# Exploring a minibinder interface on a DUF86 protein

The target is a DUF86 domain-containing protein from Candidatus Berkelbacteria, possibly a single domain of it: MKKNDVIFLEDIIEAVEKIEKFCRGFNSRKFYNNDLIQSAVIRQFEILGEAINHLSSEIKEKHSGINWARAVSFRNILIHGYKEIDYQIVWKTVKTDLPTLKSQVKQILTK

The starting design is an 86-residue minibinder: EPYPSPENMTEEDKEEVLSLARKILEKHINAKSLEEVEALTVKNANVLSAAKDIQIYHSKKGRKEKAEAILDLLDDFDEVYNEKAQ

In silico complex, binder last:
Amino acid sequence: MKKNDVIFLEDIIEAVEKIEKFCRGFNSRKFYNNDLIQSAVIRQFEILGEAINHLSSEIKEKHSGINWARAVSFRNILIHGYKEIDYQIVWKTVKTDLPTLKSQVKQILTK
Amino acid sequence: EPYPSPENMTEEDKEEVLSLARKILEKHINAKSLEEVEALTVKNANVLSAAKDIQIYHSKKGRKEKAEAILDLLDDFDEVYNEKAQ
Repeated sequence: MKKNDVIFLEDIIEAVEKIEKFCRGFNSRKFYNNDLIQSAVIRQFEILGEAINHLSSEIKEKHSGINWARAVSFRNILIHGYKEIDYQIVWKTVKTDLPTLKSQVKQILTK
Repeated sequence: EPYPSPENMTEEDKEEVLSLARKILEKHINAKSLEEVEALTVKNANVLSAAKDIQIYHSKKGRKEKAEAILDLLDDFDEVYNEKAQ
């Protein structure tokens, strides 16, 4: 594993953990009505995607069970139409995709 | 394995996913820690993702009663998570 890969894997975990912190105590209805938290979450998805883009092809091939392409595209999935974000899809991603990604990335770092 | 998009599922398939989600909710309720809830979420990610897709599908179709019933189920998951996270 290249030295820079560890940094970017840790950045992925940090972005996910920040999203979890921002969303603490929320359900979908509360999230949909809070534009400050929405903006903070979207920023972390951008950071997350950039960290994945910086990972070496070697680490991505070694851990091809992780859908890196889908994870990079979380930012793109969140954009729906001209300048409009679908916050139902954002909440879904937060609650169902991020826990799996976090678990998978943590396993890379502990092996 | 991921479930198909809701437009490619029968109504019976959708109801089966929701039934599984309700059984998974019982396991989340009985979990003893946030760590256990997170592990259950990872283990059951495909069913939970499919349940959320079905909720959004009905919402976009204007089926308010169905969409709201599923949203209530999904909010129960969030409530359990929030309770264990305290």

The site spans helical target residues, including Ser28, Arg29, Gln88, Trp91, Lys92, Lys95, Thr96 and Pro99, and loop residues such as Gly25, Asn27 and Asp86. The binder meets it with helices 2 and 3. All structures and binding effects here are computed, and none are measured.

Each variant is built on the incumbent, the best design so far, and compared with it. Replacements are always in the binder.

## L71M

Leu71, on helix 3, rests against the target's Arg29. What happens with methionine there?

Prediction: The replacement is beneficial, and this variant becomes the incumbent. Met71 also lies against Arg29, while the binder's Lys52 trades contact with the target's Thr96 for a hydrogen bond to Tyr32. A flexible, unbranched side chain may fit the arginine more comfortably, though the contacts do not settle this.

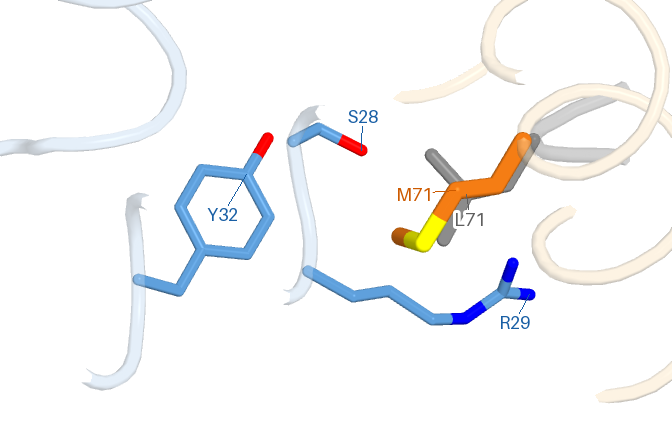
L71M beside the target's Ser28, Arg29 and Tyr32, with the old side chain gray, the new one orange and target residues blue. Each close-up shows one of several predicted models, with close polar atoms joined by dashes; a bond that most other predictions lack is treated as absent in the text.

## D75A

Asp75, on helix 3, touches the target's Asn27, hydrogen-bonds to Ser28 and forms a salt bridge with Arg29. How does alanine compare?

Prediction: The variant ranks far worse and yields no reliable pose. A methyl group offers neither charge nor hydrogen bonding, which suggests that the aspartate's polar contacts anchor this helix.

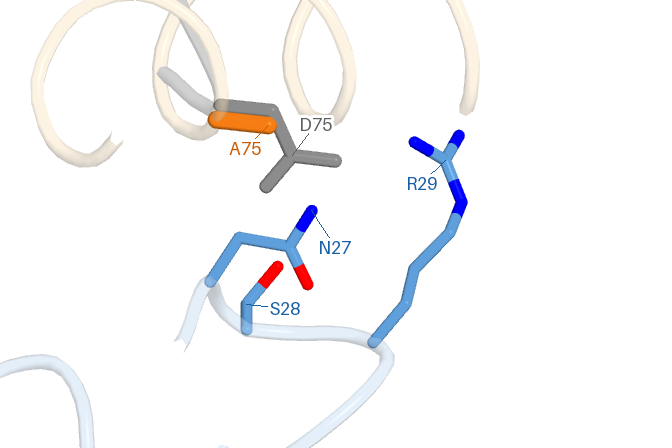
D75A laid onto the earlier design's pose, with the target's Asn27, Ser28 and Arg29.

## D72Y

Asp72, on helix 3, also forms a salt bridge with the target's Arg29. What does tyrosine do in its place?

Prediction: It is strongly deleterious. Tyr72 lies against Arg29, and the binder's Glu79 gains a hydrogen bond to the target's Asn27, but the salt bridge is gone. Ring contact seems a poor substitute for charge pairing here.

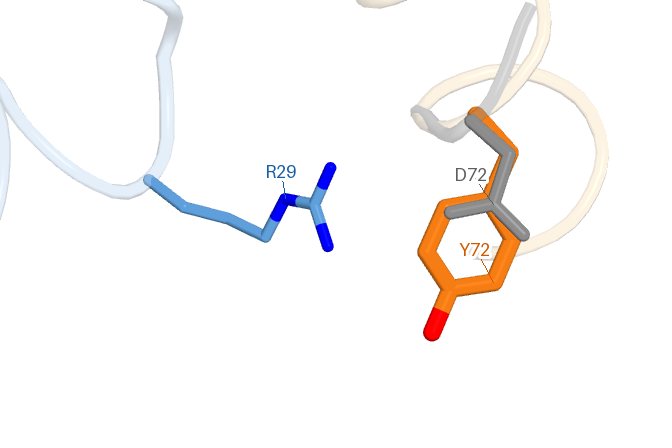
D72Y with the target's Arg29.

## M71Y

Met71 sits against the target's Arg29. How does tyrosine fare at this position?

Prediction: The variant comes out far behind. Tyr71 contacts Arg29 and hydrogen-bonds to Ser28, yet the binder loses hydrogen bonds from Lys52 to the target's Tyr32 and from Gln55 to Gln88. Asp75 also stops touching Asn27. The rigid ring probably crowds a space that accommodates leucine or methionine.

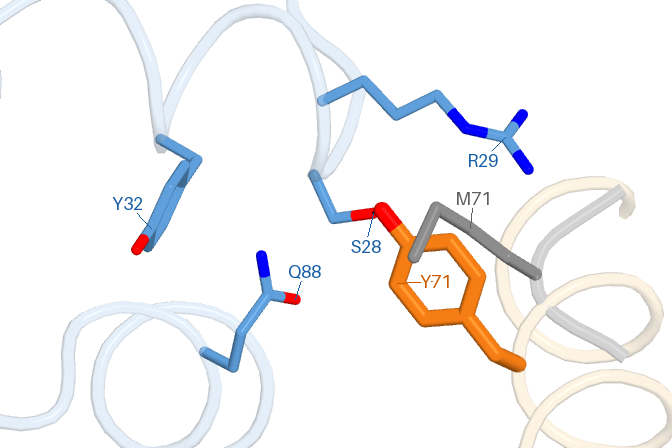
M71Y with the target's Ser28, Arg29, Tyr32 and Gln88.

## S59T/K60R

On helix 2, Ser59 grazes the target's Gln88, and Lys60 forms a salt bridge with Asp86. What follows from threonine and arginine together?

Prediction: Binding is stronger, and the pair joins Met71 in the incumbent. Thr59 still only brushes Gln88, Arg60 keeps the salt bridge, and the binder's Asp78 loses its hydrogen bond to the target's Trp91. These contacts do not explain the gain, and neither replacement can be credited alone.

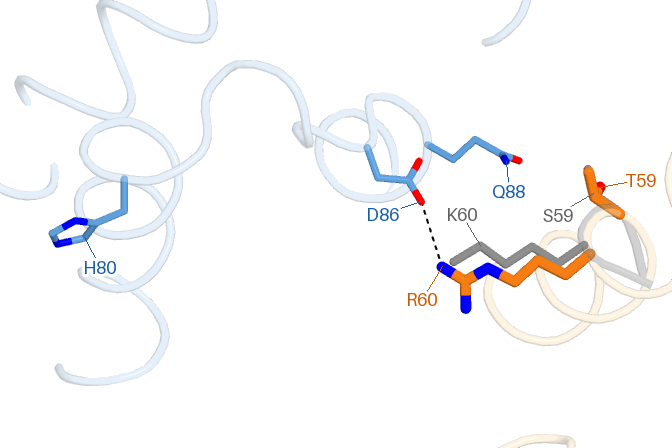
S59T/K60R with the target's His80, Asp86 and Gln88.

## Q55M/R60K

Gln55, on helix 2, hydrogen-bonds to the target's Gln88, while Arg60 pairs with Asp86. What if they become methionine and lysine?

Prediction: The variant ranks far worse. The binder shifts, leaving Met55 in faint contact with the target's Ile89 and Lys92, and Lys60 against His80. Both original polar links disappear. Lysine paired with Asp86 earlier, so suspicion falls on Met55, although the effects are not separated.

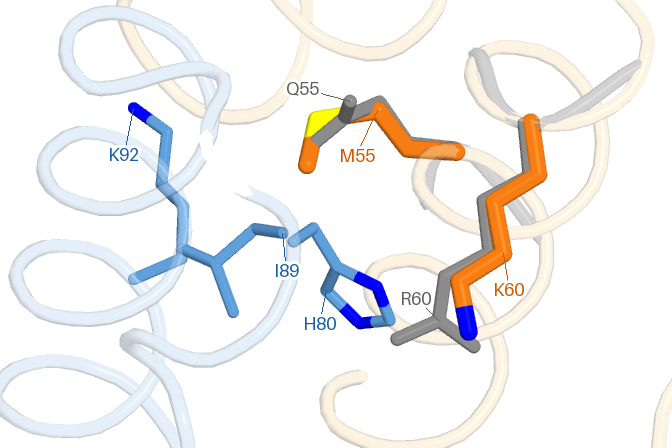
Q55M/R60K with the target's His80, Ile89 and Lys92, the old binder laid onto the new pose.

## Q55Y

Here Gln55, the hydrogen-bond partner of the target's Gln88, changes alone. What is the effect of tyrosine?

Prediction: Binding is much weaker. The pose moves again, with Tyr55 settling on the target's Ile89. New contacts form along helix 2, but the Gln88 bond is lost, as is the salt bridge from the binder's Glu38 to Lys102. Both variants at position 55 suggest that glutamine helps hold the helix in register.

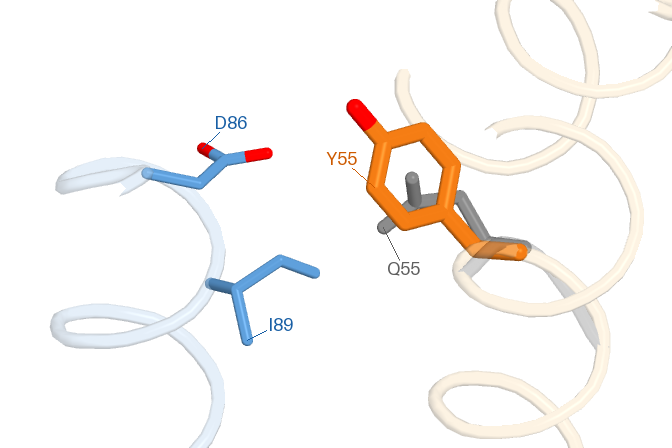
Q55Y with the target's Asp86 and Ile89, the old binder laid onto the new pose.

## K52Y

Lys52, on helix 2, hydrogen-bonds to the target's Tyr32 and leans on Lys92. How does tyrosine perform here?

Prediction: The variant comes out ahead and becomes the incumbent. Tyr52 gives up that hydrogen bond but nestles against the target's Trp91, Lys92, Lys95 and Thr96. A broad ring likely suits the tryptophan and the hydrocarbon stems of the lysines. Removing a positive charge from among them may also help.

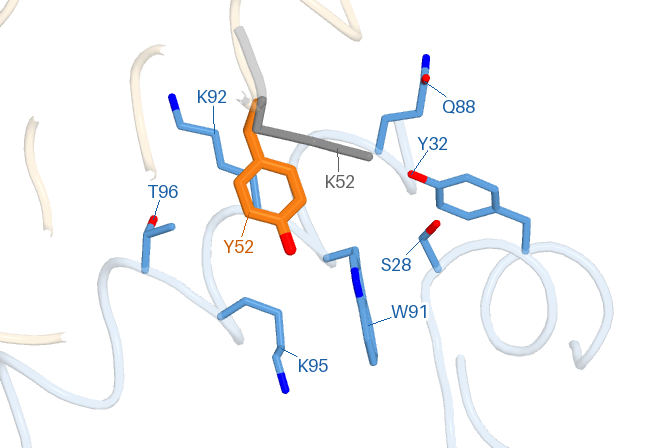
K52Y with the target's Ser28, Tyr32, Gln88, Trp91, Lys92, Lys95 and Thr96.

## R60G

Arg60 forms a salt bridge with the target's Asp86. What happens when glycine removes the side chain?

Prediction: The replacement is about neutral, and the incumbent stays. Gly60 makes no lasting target contact, so the bridge appears dispensable, perhaps because water competes well for these charges.

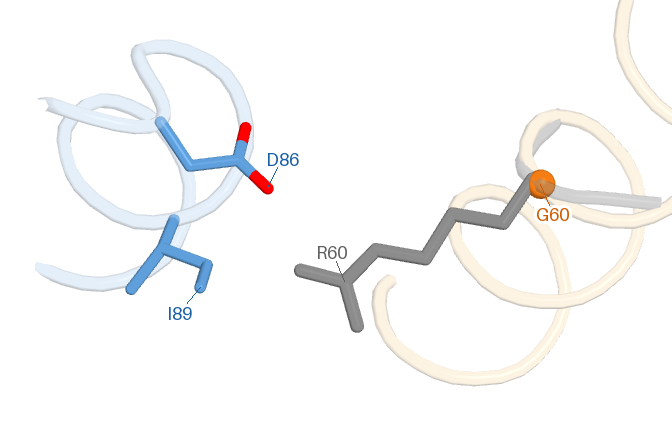
R60G with the target's Asp86 and Ile89.

## E38I/Y52F

Glu38, on helix 2, pairs with the target's Lys102 but lies near the similarly charged Glu20. Tyr52 contacts Trp91, Lys92, Lys95 and Thr96. How do isoleucine and phenylalanine compare?

Prediction: The variant ranks about level and is not kept. Ile38 has no persistent contact, shedding an attraction and a repulsion that may offset each other. Phe52 retains the tyrosine's partners, suggesting that the ring matters more than its hydroxyl.

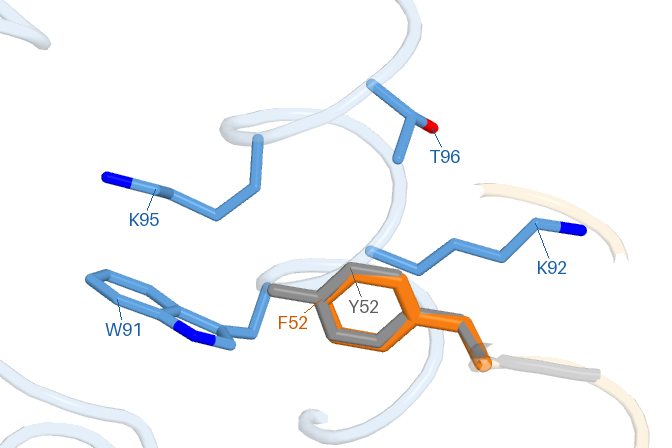
Y52F with the target's Trp91, Lys92, Lys95 and Thr96.

## Y52L

Tyr52 covers the target patch of Trp91, Lys92, Lys95 and Thr96. What does leucine do there?

Prediction: Binding is weaker. Leu52 reaches only Lys92, and the binder's Asp75 and Asp78 lose close contact with the target's Asn27 and Trp91, respectively. Hydrophobicity alone seems insufficient without the breadth of an aromatic ring.

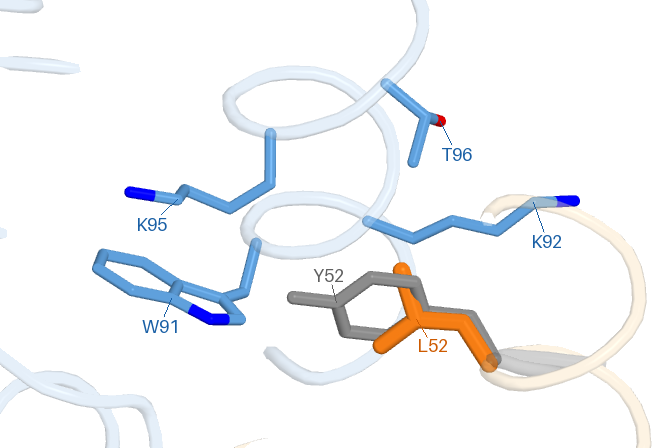
Y52L with the target's Trp91, Lys92, Lys95 and Thr96.

## D53S

Asp53, on helix 2, lies against the target's Lys92 in a salt bridge. What changes with serine?

Prediction: The ranking hardly moves, so Asp53 stays. Ser53 hydrogen-bonds to Lys92, while the binder's Ser49 loses its own bond to that lysine and touches Thr96. An uncharged partner appears adequate here.

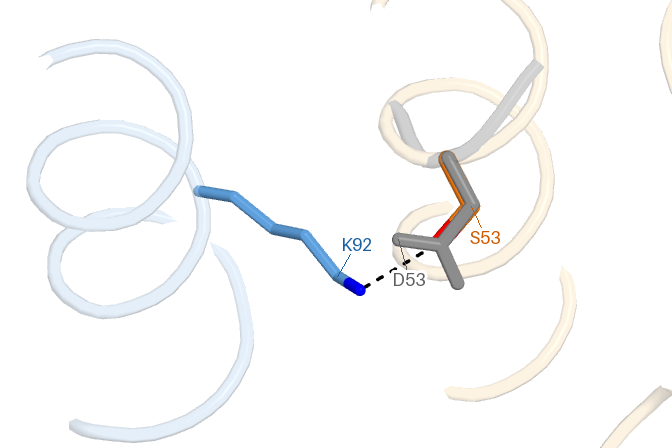
D53S with the target's Lys92.

## S49G

Ser49, on helix 2, hydrogen-bonds to the target's Lys92. How does glycine fare?

Prediction: The effect is roughly neutral, leaving the incumbent in place. Gly49 only skims the target's Lys92 and Thr96. The serine's bond probably adds little while the binder's Asp53 is available to the same lysine.

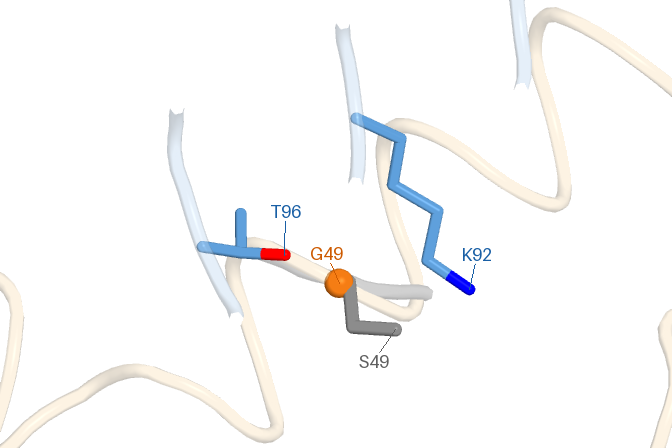
S49G with the target's Lys92 and Thr96.

## D53Y

Asp53 pairs with the target's Lys92. What happens with the much larger tyrosine?

Prediction: The variant comes out about even and is not adopted. Tyr53 hydrogen-bonds to Lys92 and rests against both it and Ile89. This position apparently has room for bulk, without the added contact bringing a net gain.

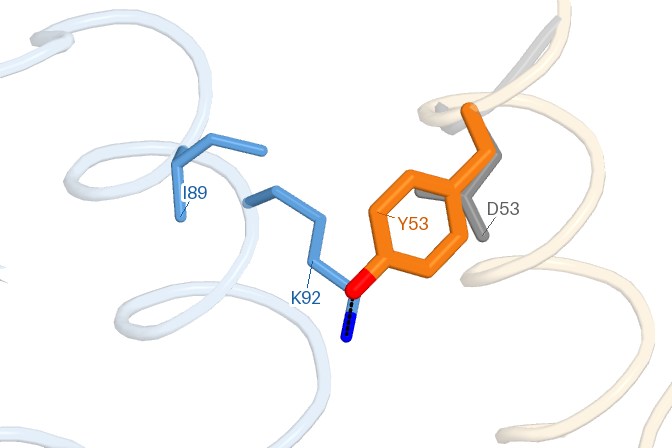
D53Y with the target's Ile89 and Lys92.

## E38I/D53N

Glu38 sits near the target's Glu20 and bridges to Lys102, while Asp53 bridges to Lys92. What if isoleucine and asparagine replace these acids?

Prediction: Binding is essentially unchanged, as is the incumbent. Ile38 again lacks a steady partner. Asn53 touches and hydrogen-bonds to Lys92, and the binder's Ser49 loses its bond there. As with serine and tyrosine, a hydrogen bond from position 53 seems to suffice.

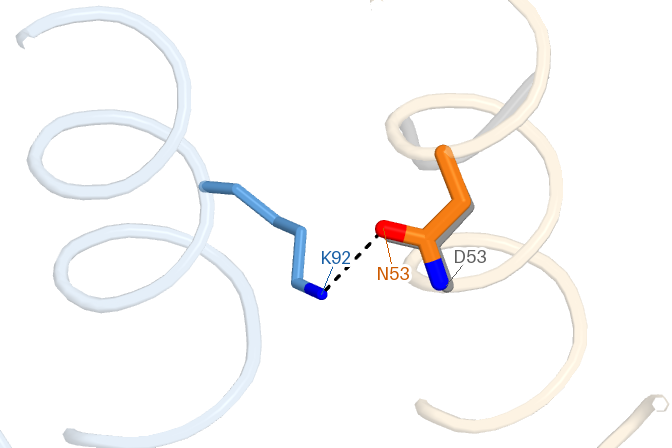
D53N with the target's Lys92.

## S49Q/N82L

Ser49 hydrogen-bonds to the target's Lys92. Asn82, on helix 3, touches Gly25 and hydrogen-bonds to the backbone of Gly25 and Phe26. What do glutamine and leucine bring?

Prediction: Together they are deleterious. Gln49 contacts the target's Lys92 and Thr96 and hydrogen-bonds to Asp97. Leu82 still touches Gly25 but cannot make the backbone bonds. Their loss is a plausible cause, though Gln49 may contribute, and the binder's Glu38 also loses its bridge to Lys102.

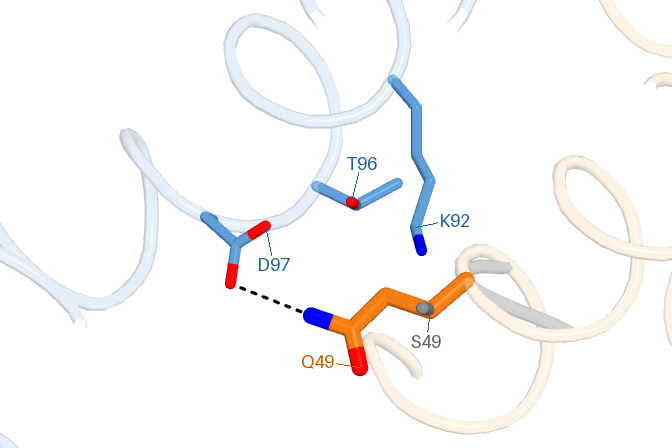
S49Q with the target's Lys92, Thr96 and Asp97.

## Y81D

Tyr81, on helix 3, makes only glancing contact with the target's Glu20 and Lys95. What does aspartate do?

Prediction: The replacement is close to neutral and is not retained. Asp81 finds no stable partner, even in Lys95, so this position probably lies at the fringe of the interface.

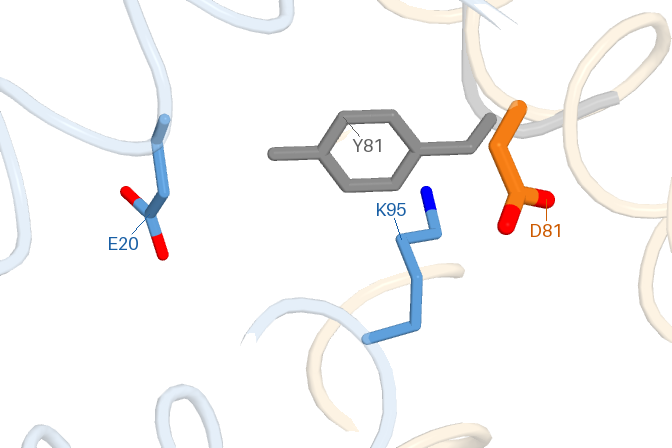
Y81D with the target's Glu20 and Lys95.

## The final design

The best design overall carries K52Y/S59T/K60R/L71M: EPYPSPENMTEEDKEEVLSLARKILEKHINAKSLEEVEALTVKNANVLSAAYDIQIYHTRKGRKEKAEAIMDLLDDFDEVYNEKAQ

It ranks far better than the start in the prediction, with a confidently modelled interface. In this model Thr59 hydrogen-bonds to the target's Gln88, and Asp78 has its bond to Trp91 again.

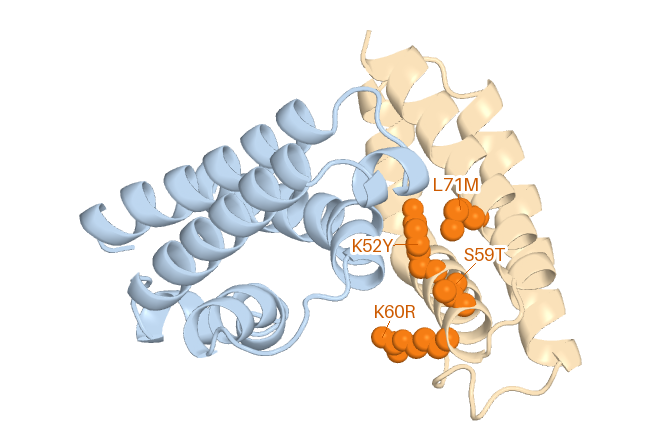
The final complex, with the target pale blue, the binder pale orange and side chains that differ from the start as orange spheres.

## What this target wants

On binder helix 3, the predictions favor acids facing the target's Arg29: Asp72, and Asp75, which also engages Asn27 and Ser28. Beside them, position 71 does best with flexible methionine. Asn82 is worth keeping for its bonds to the target's loop backbone, though it was never changed alone.

On helix 2, they favor an aromatic ring at 52, against the target's Trp91, Lys92, Lys95 and Thr96, and glutamine at 55 to bond with Gln88. Thr59 and Arg60 help as a pair, although the salt bridge from 60 appears optional. Position 53 accepts varied hydrogen-bond partners for Lys92, and positions 38 and 81 look permissive. The binder's Thr41, Val42, Ile56 and Asp78 also line the interface but remain untested.

The predictions argue against alanine at 75, leucine at 52, and tyrosine at 55, 71 or 72. New contacts do not reliably mean stronger predicted binding, especially when they displace the polar links that appear to position the helices.